User: A tyrosine sits in a loop just ahead of a lysine-rich helix in my target, the signal recognition particle 19 kDa protein of Pyrococcus abyssi. What makes a nanobody suit this surface?

Target: MSKFVIWTSELDSRLSKKYGRVVPRNLAVERPSIEEIEEAAKSLGFKVLQVEREKLNPKLSGIDEDLRTYGRIIIESPYGKAKTLKIIAQKIRELRRRR

Starting nanobody: QVQLVETGGGLVQPGGSLRLSCTASGFTFSIYRMRWVRQAPGKGLEWLSGIGVFSGDTTYADSVKGRFTISRDNAKNTLYLQMNSLQPDDTAVYFCAAGALFIDLSGRLVVVLIYWGQGTQVTVSS

Folding the sequences together gives this model.
């Protein structure tokens, strides 16, 4: 099991890697909310340890306000962080398609 | 050190029942998706049933739906398959397997079976 922080910016397709995106753009999601990340993580069986909805990734402090995205979540996963982020992003896409 | 051990196979008459167990060691059982798969003589592998990390997250192949029930006990690191109304064409080696999530080429989430048991023989014959 691995424990790590996930920022909304890390899976946001609107952002460059310079501004904190970790998921490849073609697998990322546009404007993911912290609520969507939490729902996806729980649905996948990952343990959610803490949710901080108003935190801003320091990498975004100088970014255009329209591109700012808030929130981070601390989770436990059986996978490494990079793989977990990709899996969460795809689960958000699935959940969005059901609407 | 990773080990999955199936038990509970044997000879049973048509219409009978068996309960298979699969005991896991060497990994964190509760976070793995689990599957039952069988191989009849001279045939390929046939997926039968799966259970996710949540107890209600079960799926079944049409060939066994209504007759077989998958369950898990995470406190005992054990997966179960209750098999009812067994028929001669259910004769096979039954395997349990543990799966991890991957993303396929089209971006879909898939379960890939990475740990396998040695199998247990089930024979349905009069």
């Amino acid at each position: 099991m691995s424990k790590f922080v996930i920022w909304t910016s890390e899976l946001d397709s609107r952002l460059s890697k310079k501004y904190g995106r970790v998921v490849p753009r073609n697998l990322a999601v546009e404007r993911p909310s912290i609520e969507e990340i939490e729902e996806a993580a729980k649905s996948l069986g990952f343990k959610v340890l803490q949710v901080e909805r108003e935190k801003l990734n320091p990498k975004l402090s100088g970014i255009d306000e329209d591109l700012r995205t808030y929130g981070r979540i601390i989770i436990e996963s059986p996978y490494g962080k990079a793989k977990t982020l990709k899996i969460i992003a795809q689960k958000i896409r699935e959940l969005r398609r059901r609407r | 050190q990773v080990q999955l051990v199936e038990t509970g196979g044997g000879l049973v008459q048509p219409g009978g029942s068996l309960r298979l167990s699969c005991t896991a060691s060497g990994f964190t059982f509760s976070i793995y998706r689990m599957r039952w798969v069988r191989q009849a003589p001279g045939k390929g592998l046939e997926w039968l049933s799966g259970i996710g990390v949540f107890s209600g997250d079960t799926t079944y192949a049409d060939s066994v739906k209504g007759r077989f029930t998958i369950s898990r006990d995470n406190a005992k690191n054990t997966l179960y398959l209750q098999m009812n109304s067994l028929q001669p064409d259910d004769t096979a080696v039954y395997f349990c397997a543990a799966g991890a999530l991957f993303i396929d080429l089209s971006g879909r989430l898939v379960v890939v079976l990475i740990y396998w048991g040695q199998g247990t023989q089930v024979t349905v014959s009069s």

Reply: Each mutant can be compared with the incumbent, the best design so far. All structures and outcomes here are computed predictions, untested by experiment. Numbering runs sequentially along each chain, without an antibody scheme.

User: What about L to I at position 101 and F to I at position 102, in the binder's CDR3?

Reply: The start has no reliable placement on the target, so its contacts are unknown. This mutant is a predicted loss. It has no reliable placement either, leaving the result unexplained.

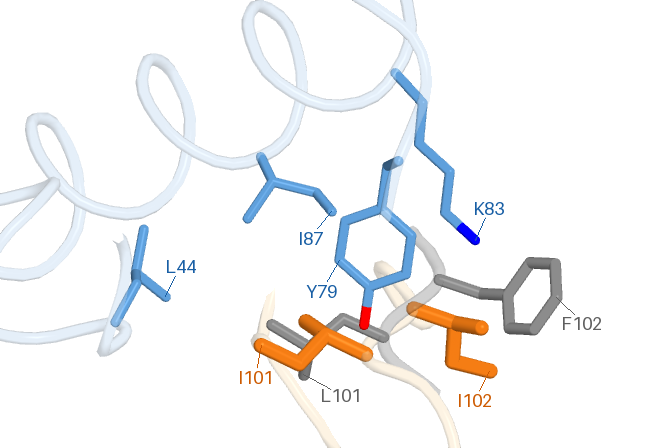
Positions 101 (L to I) and 102 (F to I), old side chains gray and new orange, with target L44, Y79, K83 and I87 in blue. Each close-up shows one of several predicted models, with close polar atoms joined by dashes; the discussion ignores those that don't recur across predictions.

User: And L to Y at position 101 with L to V at position 109, also in CDR3?

Reply: Neither leucine has known partners. The pair is inferior by the score, and the start remains the incumbent. The pose is still too uncertain to suggest why.

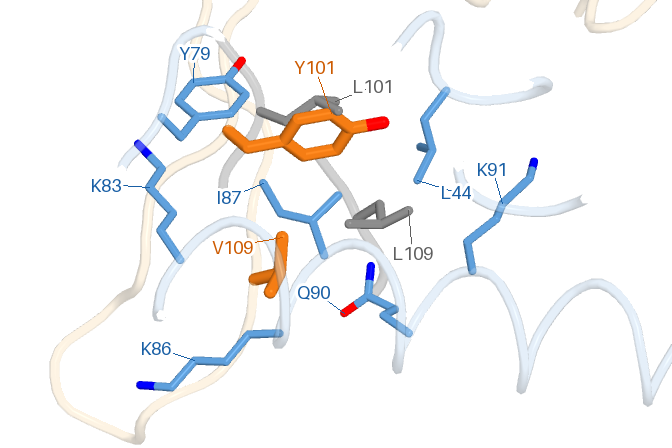
Positions 101 (L to Y) and 109 (L to V), with target Y79, I87 and Q90.

User: V to F at position 53 in CDR2, with A to E at position 100 in CDR3?

Reply: The old contacts are again unknown. This is a large predicted gain and becomes the incumbent. Binder F53 rests against target loop residues G45, F46 and P78, while binder E100 forms a salt bridge with K83 in the target helix. Aromatic packing and charge pairing may both help, but this mutant cannot separate them.

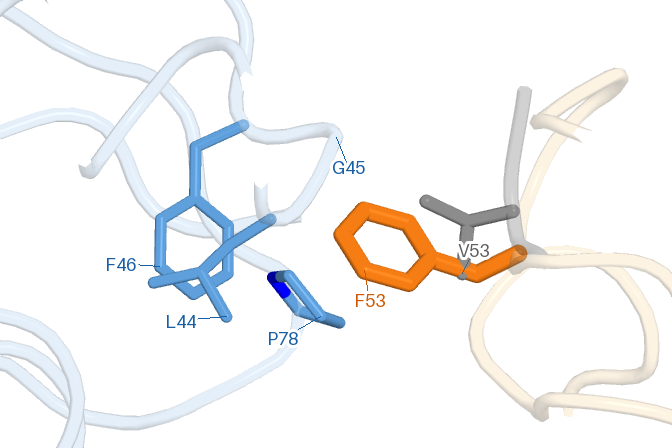
V to F at position 53, with target G45, F46 and P78, the old binder overlaid on the new pose.

User: R to P at position 108 with L to D at position 109?

Reply: Binder R108 has no consistent partner, whereas L109 lies against target I87, Q90 and K91. The mutations are expected to reduce affinity sharply. The pose becomes uncertain, perhaps because aspartate suits that helical surface poorly or proline distorts CDR3.

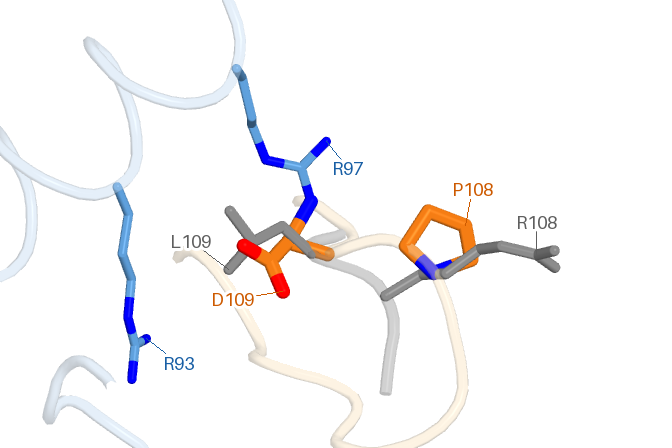
Positions 108 (R to P) and 109 (L to D), with target R93 and R97.

User: F to P at position 53 with E to A at position 100?

Reply: Binder F53 covers target G45, F46 and P78, and E100 pairs with target K83. Replacing both is computed to be highly unfavorable. No dependable pose remains, plausibly because the ring and the charge disappear together.

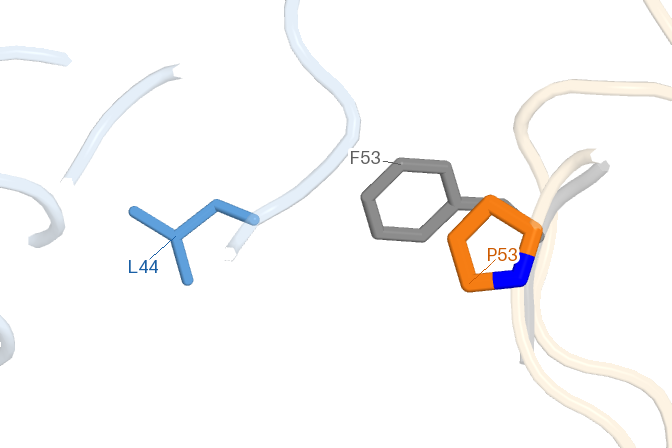
F to P at position 53, with target L44.

User: How about F to V at position 53 with L to D at position 109?

Reply: The phenylalanine meets the target's loops, the leucine its helix. The mutant is far inferior by the score. Its placement is unreliable, and lost nonpolar contact at either position could be responsible.

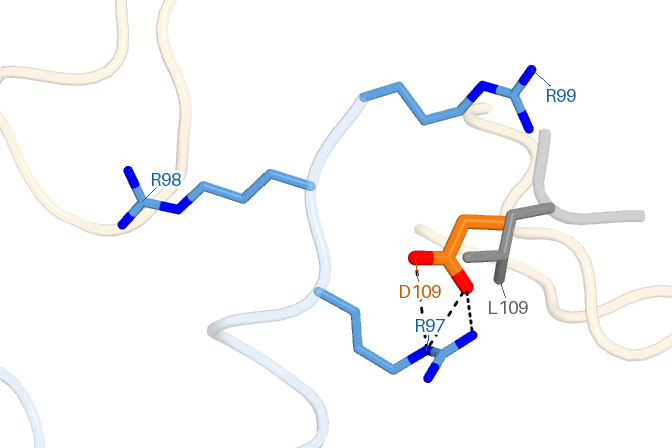
L to D at position 109, with target R97, R98 and R99.

User: L to Q at position 109 alone?

Reply: That leucine touches target I87, Q90 and K91. The result is a large predicted loss. Even an uncharged polar replacement unsettles the pose, suggesting that this stretch of helix needs a hydrophobic partner.

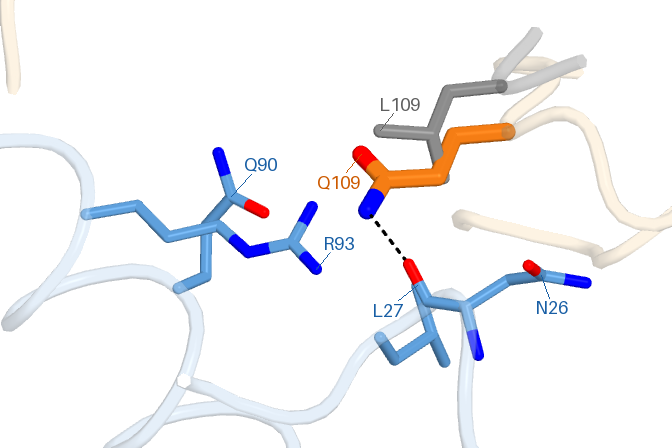
L to Q at position 109, with target N26, L27, Q90 and R93.

User: F to V at position 53 with L to I at position 101?

Reply: Binder F53 sits on target G45, F46 and P78. Binder L101 contacts target Y79 and I87, with backbone hydrogen bonds to Y79 and K83. Predicted affinity is essentially unchanged, so the incumbent stays.

Isoleucine keeps the leucine's contacts, and valine meets target M1 and P78. Binder I31 leaves target P78, but binder F54 takes over G45 and F46, and binder R33 hydrogen-bonds to Y79. This rearrangement may compensate for the missing ring.

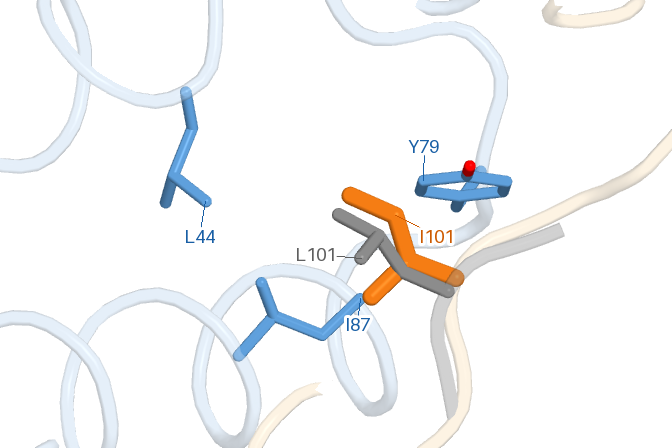
L to I at position 101, with target L44, Y79 and I87.

User: E to I at position 100 with L to M at position 101?

Reply: The glutamate pairs with target K83, and the leucine lies against Y79 and I87. These mutations are computed to be unfavorable. Methionine preserves the leucine's contacts and adds target F46, and binder F53 reaches Y79, but isoleucine only grazes that tyrosine. Losing the salt bridge probably outweighs the added packing.

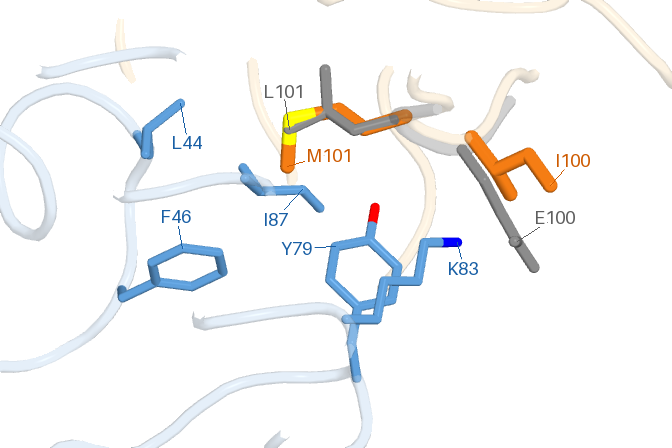
Positions 100 (E to I) and 101 (L to M), with target F46, Y79, K83 and I87.

User: E to F at position 100 by itself?

Reply: This replaces the salt-bridge partner of target K83, and is expected to reduce affinity. The ring leans on target Y79, while binder F54 loses target M1 and binder I103 loses target I87. Nonpolar bulk appears to be a poor substitute for the charge pair.

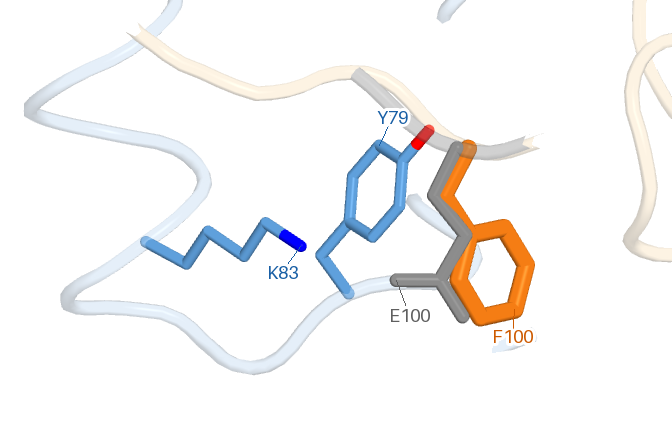
E to F at position 100, with target Y79 and K83.

User: F to Y at position 53 with L to D at position 101?

Reply: The phenylalanine contacts target G45, F46 and P78, the leucine Y79 and I87. A large predicted loss follows, with no trustworthy pose. Burying aspartate against nonpolar side chains is a likely cost, though the added hydroxyl could contribute.

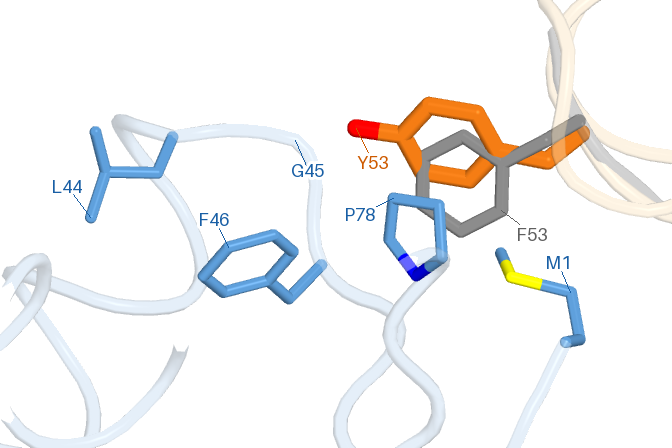
F to Y at position 53, with target G45, F46 and P78.

User: What happens with R to I at position 33, in CDR1?

Reply: The arginine hydrogen-bonds to the backbone of target L44. The mutation is expected to enhance affinity greatly, giving a new incumbent. Isoleucine merely brushes target Y79, and binder F54 gains contact with target K47. Those contacts hardly explain so large an effect; removing a long, positive side chain near a lysine-rich surface may be the benefit.

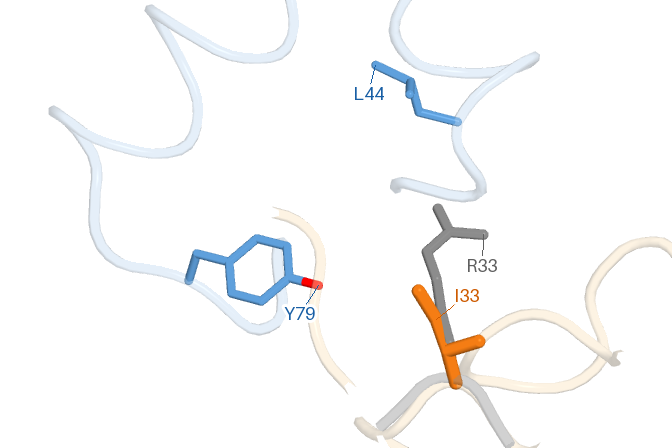
R to I at position 33, with target L44 and Y79.

User: Y to F at position 32 with F to D at position 102?

Reply: Binder Y32 has no lasting target contact, and F102 only skims target K83. The pair is slightly superior by the score and is carried forward. F32 likewise lacks a partner, and D102 stays in marginal contact with K83. A negative charge near lysine might help, but neither mutation is isolated.

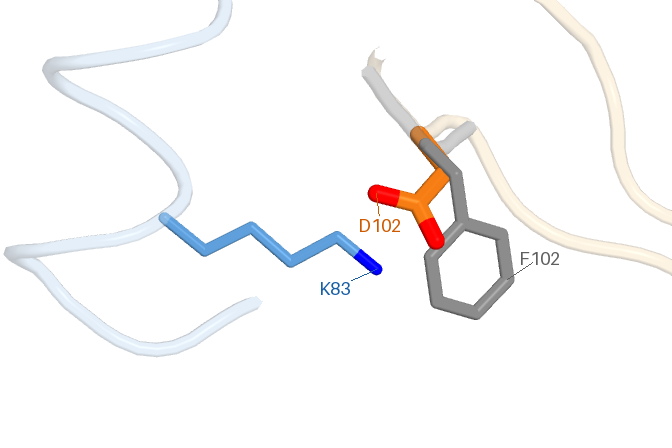
F to D at position 102, with target K83.

User: F to V at position 54 with L to W at position 101?

Reply: Binder F54 touches target M1, and the leucine meets Y79 and I87. The change is computed to be roughly neutral, so the incumbent holds. Valine has no stable partner. Tryptophan retains the leucine's interactions, contacts target L44 and hydrogen-bonds to its backbone, while binder L109 trades target Q90 for L44. Added and lost contacts may cancel.

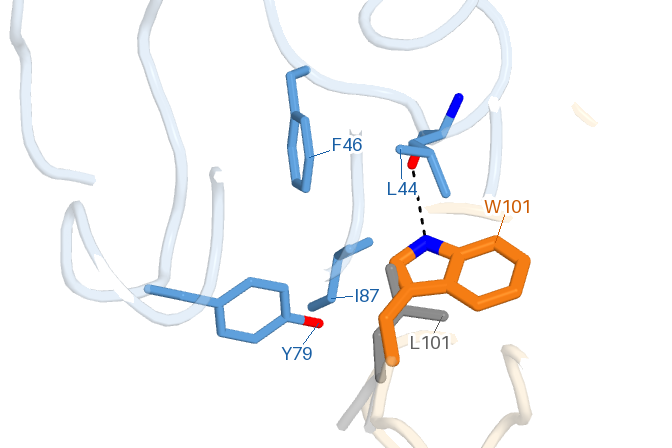
L to W at position 101, with target L44, F46, Y79 and I87.

User: F to Y at position 54 with L to E at position 109?

Reply: The phenylalanine rests on target M1, the leucine on I87, Q90 and K91. This mutant is far inferior by the score and cannot be placed reliably. That fits the other polar replacements of binder L109, although the tyrosine's share is unknown.

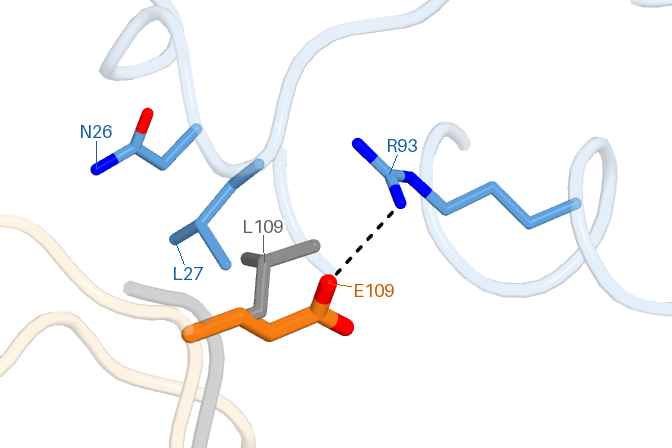
L to E at position 109, with target N26, L27 and R93.

User: Which design comes out best?

Reply: The incumbent carrying F32, I33, F53, E100 and D102 is a large predicted gain over the start, with a confidently modelled interface.

Its sequence: QVQLVETGGGLVQPGGSLRLSCTASGFTFSIFIMRWVRQAPGKGLEWLSGIGFFSGDTTYADSVKGRFTISRDNAKNTLYLQMNSLQPDDTAVYFCAAGELDIDLSGRLVVVLIYWGQGTQVTVSS

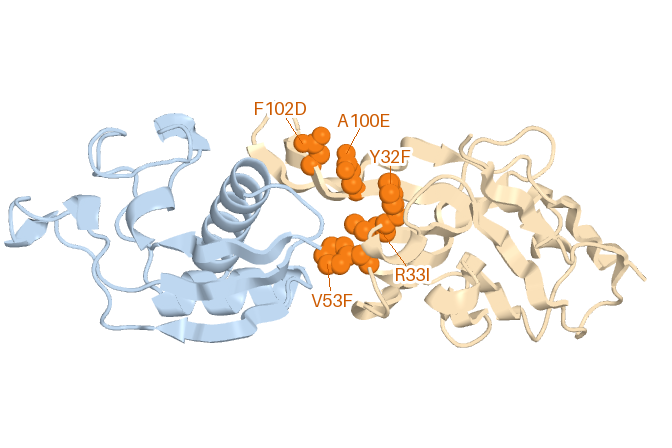
The final complex, target pale blue and binder pale orange, with side chains that differ from the start as orange spheres.

User: So what does this target want from a binder?

Reply: The predictions favor a mostly hydrophobic face with an acidic partner for target K83, supplied by binder E100. Binder L101 covers target Y79 and I87 and makes backbone hydrogen bonds, while binder I103 and L109 line the target helix from K86 to K91. Binder I31, F53 and F54 cover the target's loops at M1, G45, F46 and P78.

Paired mutations suggest some freedom among hydrophobic side chains at binder positions 53, 54 and 101, and isoleucine is much preferred to arginine at 33. The predictions argue against losing the acid at 100, placing polar or charged residues at 109 and, less certainly, putting aspartate at 101.